The target is the energy transducer TonB from Sphingobacterium: MNEVFPEPPYGTNGFKNWVVKNYKIPMEARKAKVNGKLIITFTVGADGKLSNFQIAKDIGYQTGETLISLVRKSSPWKPGYQNGSAVKCGYTFPLSFSNGEIKLDNDTKRQR

The starting antibody Fv, with its heavy (H:) and light (L:) chains each numbered sequentially: VH: QITLKESGPTLVKPTQTLTLTCTVSGFSLTRFDVHWIRQPPGKALEWLGVIKKNGETDYNAAFMSRLTITKDNSKNQVVLTMNNMDPVDTATYYCARGSLLVDYLAYWGQGTLVTVSS VL: DIQMTQSPSSLSASVGDRVTITCKASQDIEVLLAWYQQKPGKAPKLLIYDARFRATGVPDRFSGSGYGTDFTFTISSLQPEDIATYFCQQYADDPYTFGQGTKLEIK

Predicted structure:
């Protein structure tokens, strides 16, 4: 294949589980029983290093900043490839909250 | 190298059935979805539908009564069939490949203009 | 259906100008929006995906931003080869829909 999407070190499902296990919900988010979908975006470099983080959808209470801090710790990733060469790729990662608790996102429309 | 190429008639009479073939290269139809899109002259692109890697189809409701998309994975071919053509269906027809996970359209065929007139 | 409304419909600018095109979705599409360039007689070319990421090989002068319903596409310093029609596409829900396009011309 000429095209490979970047992949976290534990595979996509393993990465989601690792985030859920290691994400420490900010106290104020837990107290407020925050609901919604937090979305961050970042770049996976040709060397697999993560950079260029943004909080695309913020739900407040420093939940986005905390997620970015955690995701940085998963660097490096397997880079994306195009025509046999490693290329930088954008990556979008959602995390859902229900009543101040996080859960694996089973509602994404990104995989049709 | 990833390519898609549309082929079929360029002139169709009203009420006739249009059949277009998208021949793909450089990727497997078992791994990627293929979309059909059209563009009437001077107008916006219109998404017609998709045939997914698993063979399932989704059609734009505006066209679904007269639209069929099929494929042959071993021949690298995706086929669009549209019944009961009308002059308003005059457009350039494209096939395009989605990405592995998300359906933005990274690779497009060159397109083929289909004129519907008497 | 999710309606995509682009502004402006046409635009004239000089080489070196900063060009901005906007796209508004009729409902929340998160970041599931792409920008395409289409030159006359050619197929569309993907420039930006997921609102802000450049496709491979796309020059740095092209950028995108936005979330939810309001999206912006920018060319930071217009070049002669950028004459084209630009349009957005949402891929959040079926049917996928496109903006009507912005025709960009050089003065």
């Amino acid at each position: 294949m000429n095209e490979v999407f970047p992949e976290p070190p534990y595979g996509t499902n393993g990465f989601k589980n690792w985030v859920v296990k290691n994400y420490k919900i900010p106290m104020e988010a837990r107290k407020a029983k925050v609901n919604g979908k937090l979305i961050i975006t970042f770049t996976v470099g040709a060397d697999g290093k993560l950079s260029n983080f943004q909080i695309a959808k913020d739900i407040g209470y420093q939940t986005g900043e905390t997620l970015i801090s955690l995701v940085r710790k998963s660097s490096p990733w397997k880079p994306g490839y195009q025509n046999g060469s490693a290329v930088k790729c954008g990556y979008t990662f959602p995390l859902s909250f229900s009543n101040g608790e996080i859960k694996l996102d089973n509602d994404t429309k990104r995989q049709r | 190298q990833i390519t898609l190429k549309e082929s079929g008639p360029t002139l169709v009479k009203p009420t006739q059935t249009l059949t277009l073939t998208c021949t793909v290269s450089g990727f497997s139809l078992t791994r990627f979805d293929v979309h059909w899109i059209r563009q009437p002259p001077g107008k916006a692109l219109e998404w017609l539908g998709v045939i997914k890697k698993n063979g399932e189809t989704d059609y734009n409701a505006a066209f679904m009564s007269r639209l069929t998309i099929t494929k042959d994975n071993s021949k690298n071919q995706v086929v669009l069939t549209m019944n009961n053509m009308d002059p308003v269906d005059t457009a350039t027809y494209y096939c395009a490949r989605g990405s592995l996970l998300v359906d933005y359209l990274a690779y497009w065929g060159q397109g083929t203009l289909v004129t519907v007139s008497s | 259906d999710i309606q995509m409304t682009q502004s402006p419909s046409s635009l004239s600018a000089s080489v070196g100008d900063r060009v901005t095109i906007t796209c508004k979705a009729s409902q929340d599409i998160e970041v599931l929006l792409a920008w395409y360039q289409q030159k006359p007689g050619k197929a569309p070319k993907l420039l930006i995906y997921d609102a802000r990421f450049r496709a491979t090989g796309v020059p740095d002068r092209f950028s995108g931003s936005g979330y939810g319903t309001d999206f912006t596409f920018t060319i930071s310093s217009l070049q002669p080869e950028d004459i084209a029609t630009y349009f957005c596409q949402q891929y959040a829900d079926d049917p996928y829909t496109f903006g009507q396009g912005t025709k960009l011309e050089i003065k």

All structures and effects on binding here are a prediction model's best guesses, not measurements.

## Step 1: L:D93S

With L:D93S, predicted binding holds about steady. Neither aspartate nor serine makes a lasting contact with TonB from this CDR-L3 position, so the negative charge probably contributes little. The starting Fv remains the working design.

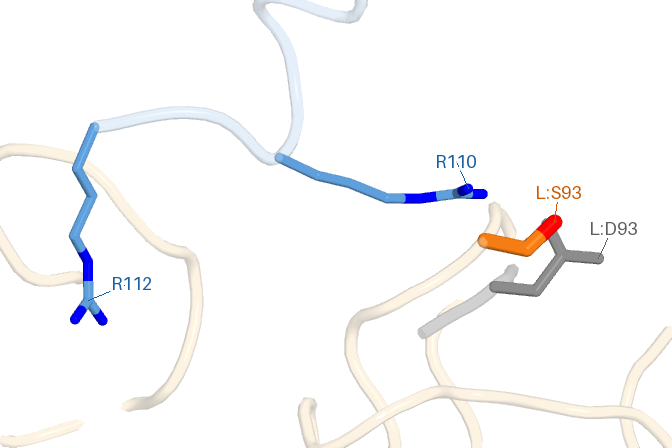
L:D93S, with the old side chain in gray, the new one in orange, and target residues Arg110 and Arg112 in blue. Throughout, dashed lines are the polar contacts of just the one model drawn; some don't hold up in repeat predictions, and the text doesn't count them.

## Step 2: L:R52V

L:R52V, applied to the working design, yields a far looser predicted binder and is dropped. In CDR-L2, L:Arg52 hydrogen bonds to the backbone of target Thr41 and Asn52, and both bonds to and rests against the side chains of Thr41 and Gln54. Valine's short side chain has no hydrogen bond donors, which may be why the model can no longer place the antibody reliably.

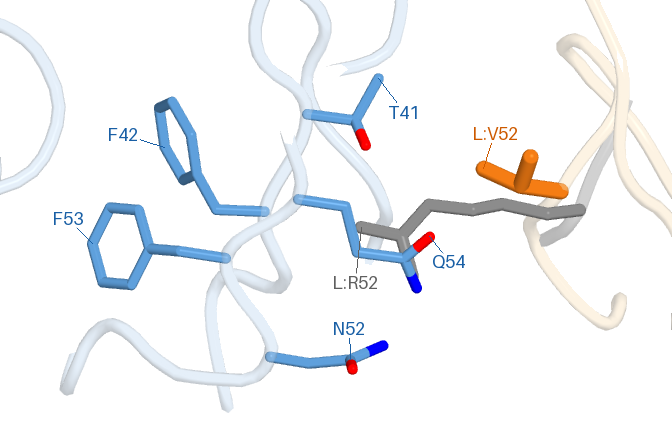
L:R52V beside target Thr41, Asn52 and Gln54.

## Step 3: L:Y49M

In this binder, L:Y49M sharply reduces predicted binding and is not kept. The framework residue L:Tyr49 lies against target Gly90 and hydrogen bonds to its backbone. Glycine leaves a strand's backbone exposed, a natural seat for a flat ring. Methionine has neither ring nor hydroxyl, and no trustworthy complex emerges.

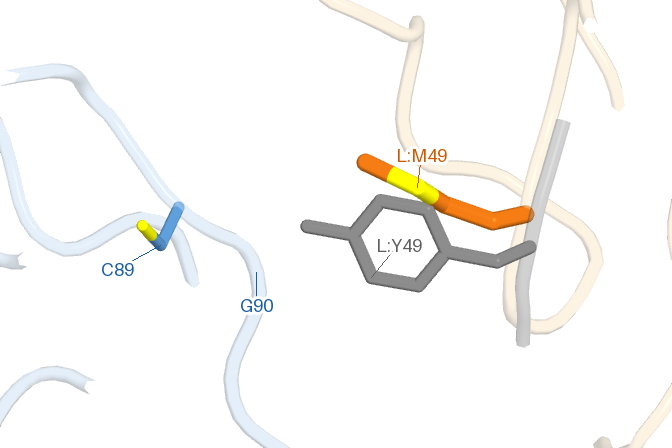
L:Y49M with target Cys89 and Gly90.

## Step 4: H:K52W

Carrying H:K52W, the antibody is predicted to bind much like the working design. The CDR-H2 lysine only grazes target Arg112, whereas tryptophan settles against it, as does the neighboring H:Lys53. Extra contact with the last residue of the target chain appears to be worth little, and the lysine stays.

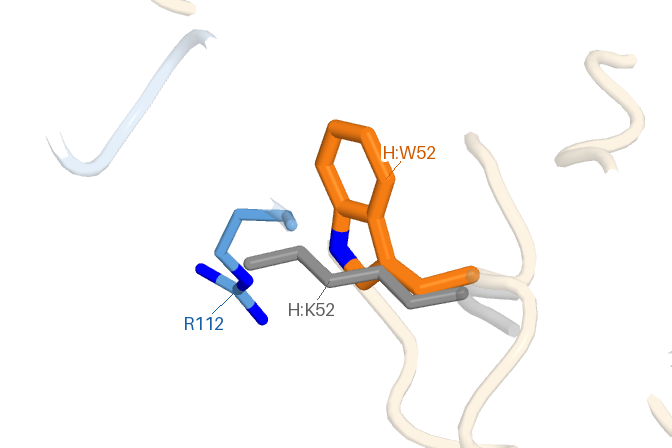
H:K52W next to target Arg112.

## Step 5: L:R52F

If L:R52F goes ahead, the working design is expected to be the better binder, so arginine stays. Phenylalanine gives up the hydrogen bonds to target Thr41, Asn52 and Gln54 and leans on Ala56 instead. Nearby, L:Leu32 picks up target Lys109, L:Phe53 meets Tyr91, and L:Tyr67 replaces L:Glu30 against Ile39. The new packing apparently cannot repay the lost polar network.

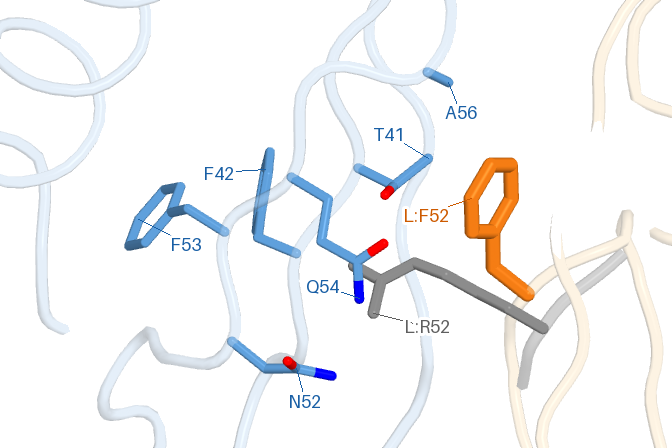
L:R52F among target Thr41, Asn52, Gln54 and Ala56.

## Step 6: L:R52N

The binder is altered by L:R52N, and its predicted grip loosens greatly. No dependable binding arrangement is found, and the variant is set aside. Asparagine can donate hydrogen bonds, but it is neutral and much shorter than arginine. Polarity alone seems insufficient to engage target Thr41, Asn52 and Gln54 together.

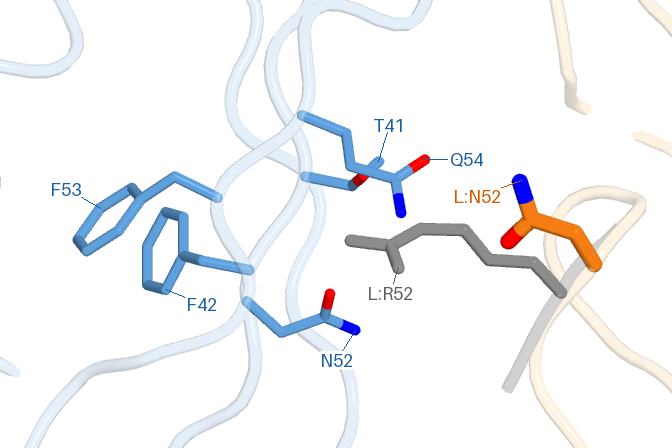
L:R52N with target Thr41, Asn52 and Gln54.

## Step 7: L:R52V and L:Y96P

With L:R52V and L:Y96P, predicted binding weakens severely, and neither is kept. The valine again removes the arginine's hydrogen bonds, while proline replaces a CDR-L3 tyrosine that only brushed target Arg112. The complex is too uncertain to read. Valine alone already caused a large predicted loss, so the proline's own effect is unknown.

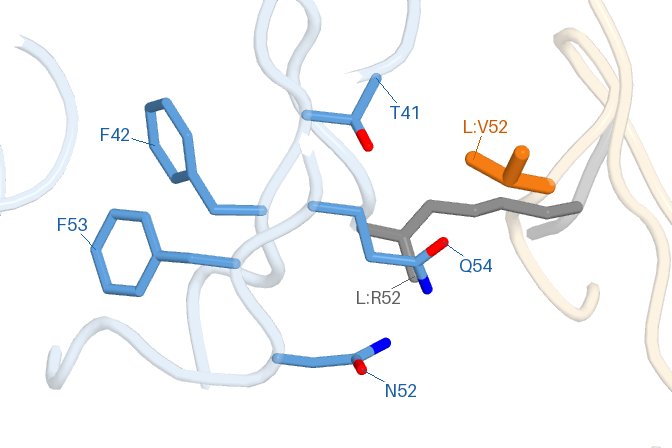
L:R52V, one of the pair, near target Thr41, Asn52 and Gln54.

## Step 8: H:R31K and H:D103N

H:R31K and H:D103N, applied together, yield a binder computed to be roughly equivalent to the working design. Position H:31 in CDR-H1 has no stable contact with either side chain. In CDR-H3, the new asparagine hydrogen bonds to target Arg112, which the aspartate hardly reached. Once again, a closer tie to Arg112 brings no evident benefit, and the pair is left behind.

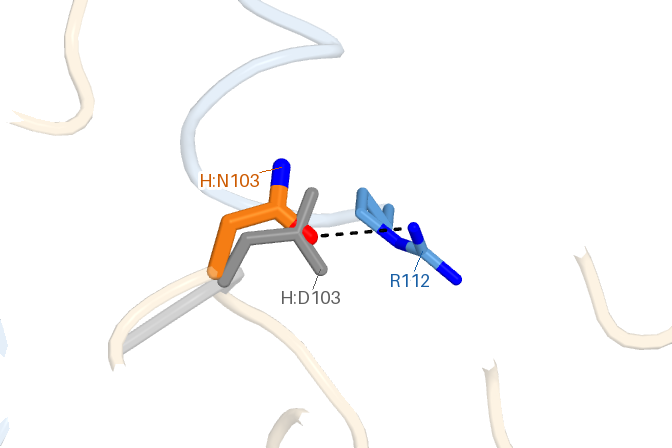
H:D103N alongside target Arg112.

## Step 9: L:E30Q

In this binder, L:E30Q greatly reduces modelled binding and is discarded. L:Glu30 in CDR-L1 forms a salt bridge with target Lys37 and sits against Ile39. Glutamine has nearly the same shape but no charge, and with it the antibody finds no convincing position on TonB. That points to the negative charge as the important feature.

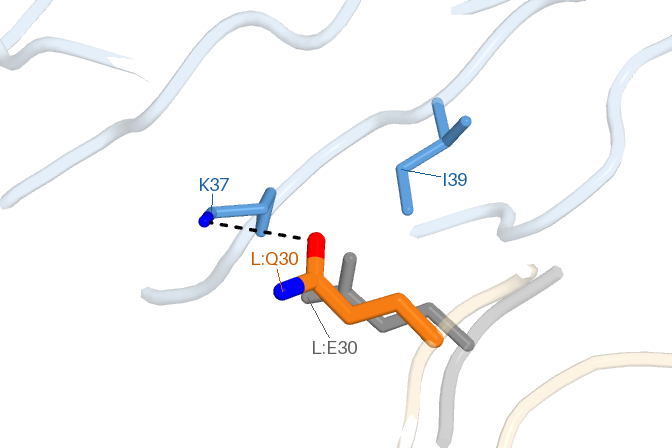
L:E30Q with target Lys37 and Ile39.

## Step 10: L:Y49F

Carrying L:Y49F, the antibody is predicted to bind far worse than the working design, which keeps its tyrosine. Phenylalanine preserves the ring and removes only the hydroxyl, yet the model cannot settle on a complex. Together with the methionine result, this suggests that the hydrogen bond to the backbone of target Gly90 matters greatly.

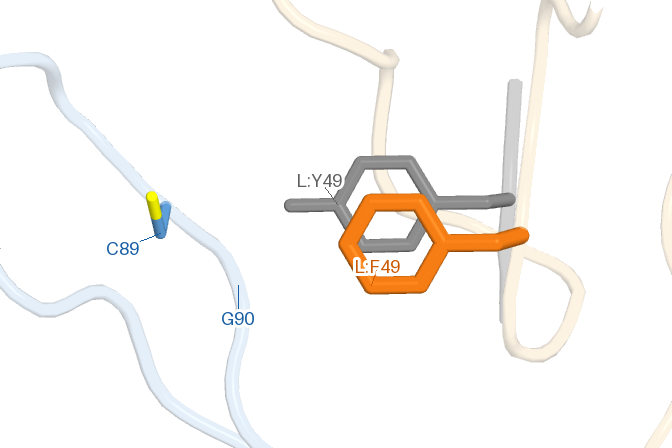
L:Y49F beside target Cys89 and Gly90.

## Step 11: H:R97N and L:R52I

If H:R97N and L:R52I go ahead, the working design is predicted to be much the better binder, so it stands. The pair removes both the CDR-H3 salt bridge from H:Arg97 to target Glu3 and the hydrogen bonds of L:Arg52, leaving no reliable structure. Earlier replacements of L:Arg52 make isoleucine a plausible cause, but this step cannot separate the effects.

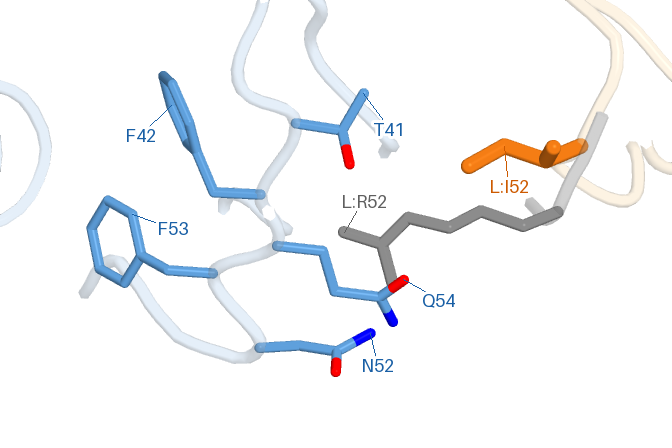
L:R52I near target Thr41, Asn52 and Gln54.

## Step 12: L:E30F and L:R52F

The binder is altered by L:E30F and L:R52F. Its computed grip becomes far looser, and the pair is dropped. Aromatic rings replace both the charge facing target Lys37 and the donors facing Thr41, Asn52 and Gln54, and the antibody's placement becomes uncertain. L:R52F alone was less damaging, which suggests that losing the glutamate adds to the harm.

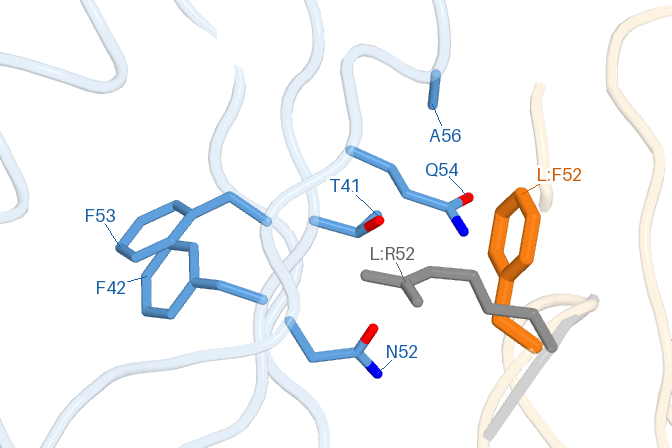
L:R52F, with the variant laid onto the earlier design's pose, near target Thr41, Asn52, Gln54 and Ala56.

## Step 13: L:E30W

With L:E30W, predicted binding weakens drastically, so glutamate stays. Tryptophan offers plenty of surface that could in principle cover target Ile39, but it cannot form a salt bridge with Lys37, and no credible complex results. Bulk does not seem to stand in for charge here.

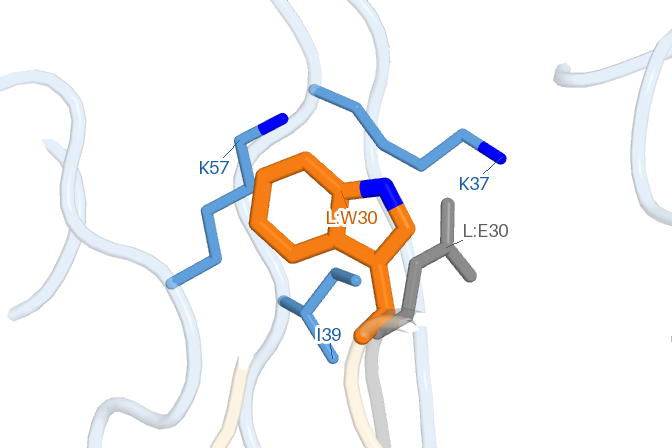
L:E30W, with the variant laid onto the earlier design's pose, near target Lys37, Ile39 and Lys57.

## Step 14: H:F32V and H:G98L

H:F32V and H:G98L, applied together, yield a tighter predicted binder, and both enter the working design. Position H:32 in CDR-H1 has no persistent target contact before or after. In CDR-H3, the new leucine reaches target Gln111, where glycine held nothing.

The adjoining residues now gather around target Glu3: H:Ser99 hydrogen bonds to it, H:Leu100 does so through its backbone, and H:Leu101 presses against it. In exchange, H:Leu101 leaves target Phe5, H:Tyr107 loses its hydrogen bond to Gln82, and L:Arg52 loses its bond to the Thr41 backbone. Replacing a flexible glycine and shrinking an aromatic residue may favor a better-fitting loop shape, though neither substitution can be credited alone.

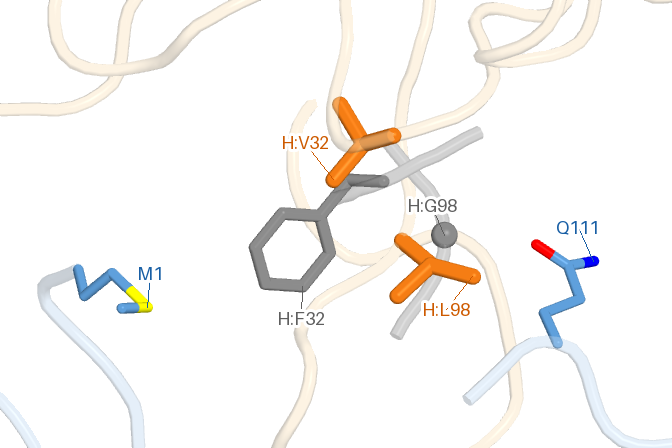
H:G98L and H:F32V with target Met1 and Gln111.

## Step 15: L:E30W

In the updated binder, L:E30W strongly reduces predicted binding and is rejected. The glutamate lay against target Lys37 and Ile39 and paired with the lysine's charge, while tryptophan finds no lasting partner. The antibody shifts on TonB, losing a salt bridge between L:Asp28 and target Lys57 as H:Leu100 gains packing against Glu3. The heavy chain changes evidently do not make L:Glu30 dispensable.

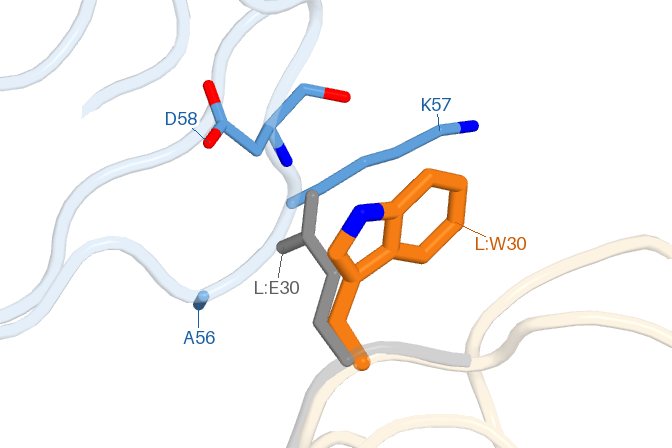
L:E30W, with the old binder laid onto the new pose, near target Ala56, Lys57 and Asp58.

## Step 16: L:A51V

Carrying L:A51V, the antibody is predicted to bind better than the working design and takes its place. Neither alanine nor valine holds a contact with TonB from this CDR-L2 position. Next door, L:Arg52 regains its hydrogen bond to the backbone of target Thr41 while ceasing to pack against that residue, and the salt bridge from L:Asp28 to target Lys57 disappears. The larger side chain may act indirectly, adjusting how the loop presents the arginine.

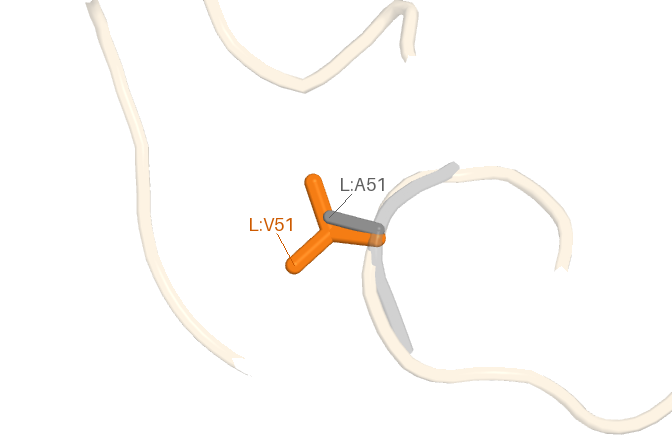
L:A51V, with no target residue close enough to be drawn.

## Step 17: H:R97L and L:D50G

If H:R97L and L:D50G go ahead, the working design is expected to be roughly matched, and it stays as it is. H:Arg97 gives up its salt bridge to target Glu3, and L:Asp50 in CDR-L2 gives up its salt bridge to Arg110 and hydrogen bond to Thr92. Neither replacement engages the target. The contacts do not explain why these losses cost so little.

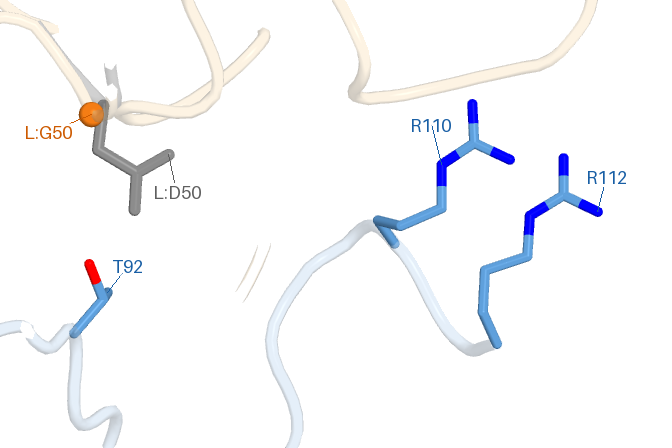
L:D50G with target Thr92, Arg110 and Arg112.

## Step 18: H:V102T

The binder is altered by H:V102T. Its predicted grip tightens, and the substitution is kept. This CDR-H3 valine touched target Arg110 in the starting design but by now has no consistent contact. Threonine only skims Arg110, and H:Leu101 loses its packing against target Val87. A polar side chain of similar size may suit the edge of the interface, but the contacts offer no clear explanation.

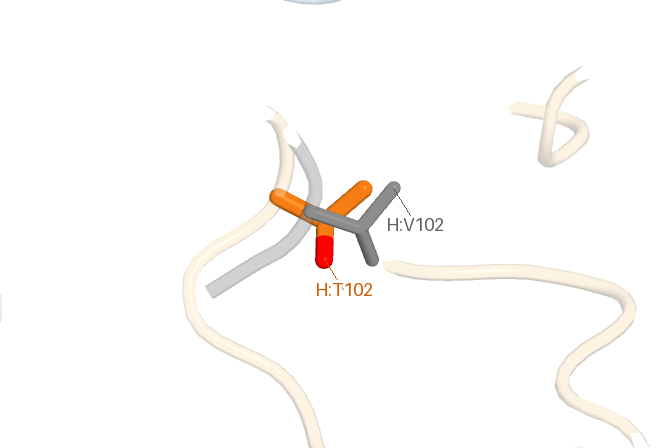
H:V102T, with no target residue near enough to appear.

## What TonB asks of a binder

The best design overall carries H:F32V, H:G98L, H:V102T and L:A51V. Its interface is modelled with confidence, and it is predicted to bind far better than the start.

Its sequence: VH: QITLKESGPTLVKPTQTLTLTCTVSGFSLTRVDVHWIRQPPGKALEWLGVIKKNGETDYNAAFMSRLTITKDNSKNQVVLTMNNMDPVDTATYYCARLSLLTDYLAYWGQGTLVTVSS VL: DIQMTQSPSSLSASVGDRVTITCKASQDIEVLLAWYQQKPGKAPKLLIYDVRFRATGVPDRFSGSGYGTDFTFTISSLQPEDIATYFCQQYADDPYTFGQGTKLEIK

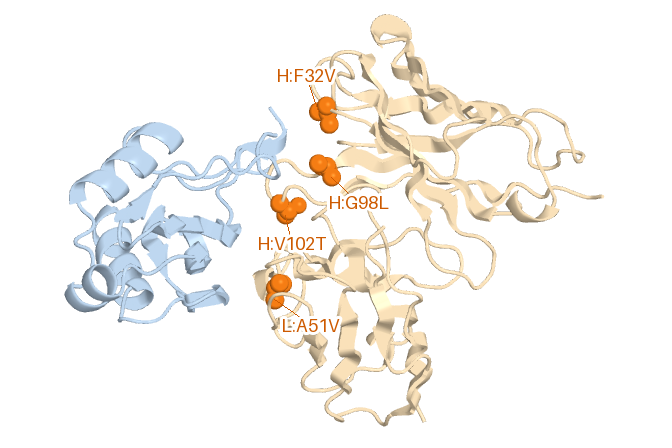
The whole final complex, with TonB in pale blue, the antibody in pale orange, and side chains that differ from the start as orange spheres.

Above all, the predictions favor precise polar contacts from the light chain to TonB's strands. They call for a negatively charged glutamate at L:30 facing target Lys37, a tyrosine at L:49 with its hydroxyl on the Gly90 backbone, and an arginine at L:52 reaching Thr41, Asn52 and Gln54. L:Phe53 adds aromatic packing against target Thr41, Phe42 and Gly90, although it was never varied.

In the heavy chain, the predictions favor a CDR-H3 gathered around target Glu3, as seen with valine at H:32 and leucine at H:98 together. Threonine at H:102 and valine at L:51 also improve predicted binding with little or no direct contact, so the neighbors of contact residues deserve attention.

Extra contacts with target Arg112 bring no clear predicted gain, and the salt bridges of H:Arg97 and L:Asp50 appear dispensable when removed together from a later design. The changes to avoid are replacements of L:Glu30, L:Tyr49 or L:Arg52. Every variant that altered one is predicted to bind worse, even when it lost only a charge or a hydroxyl.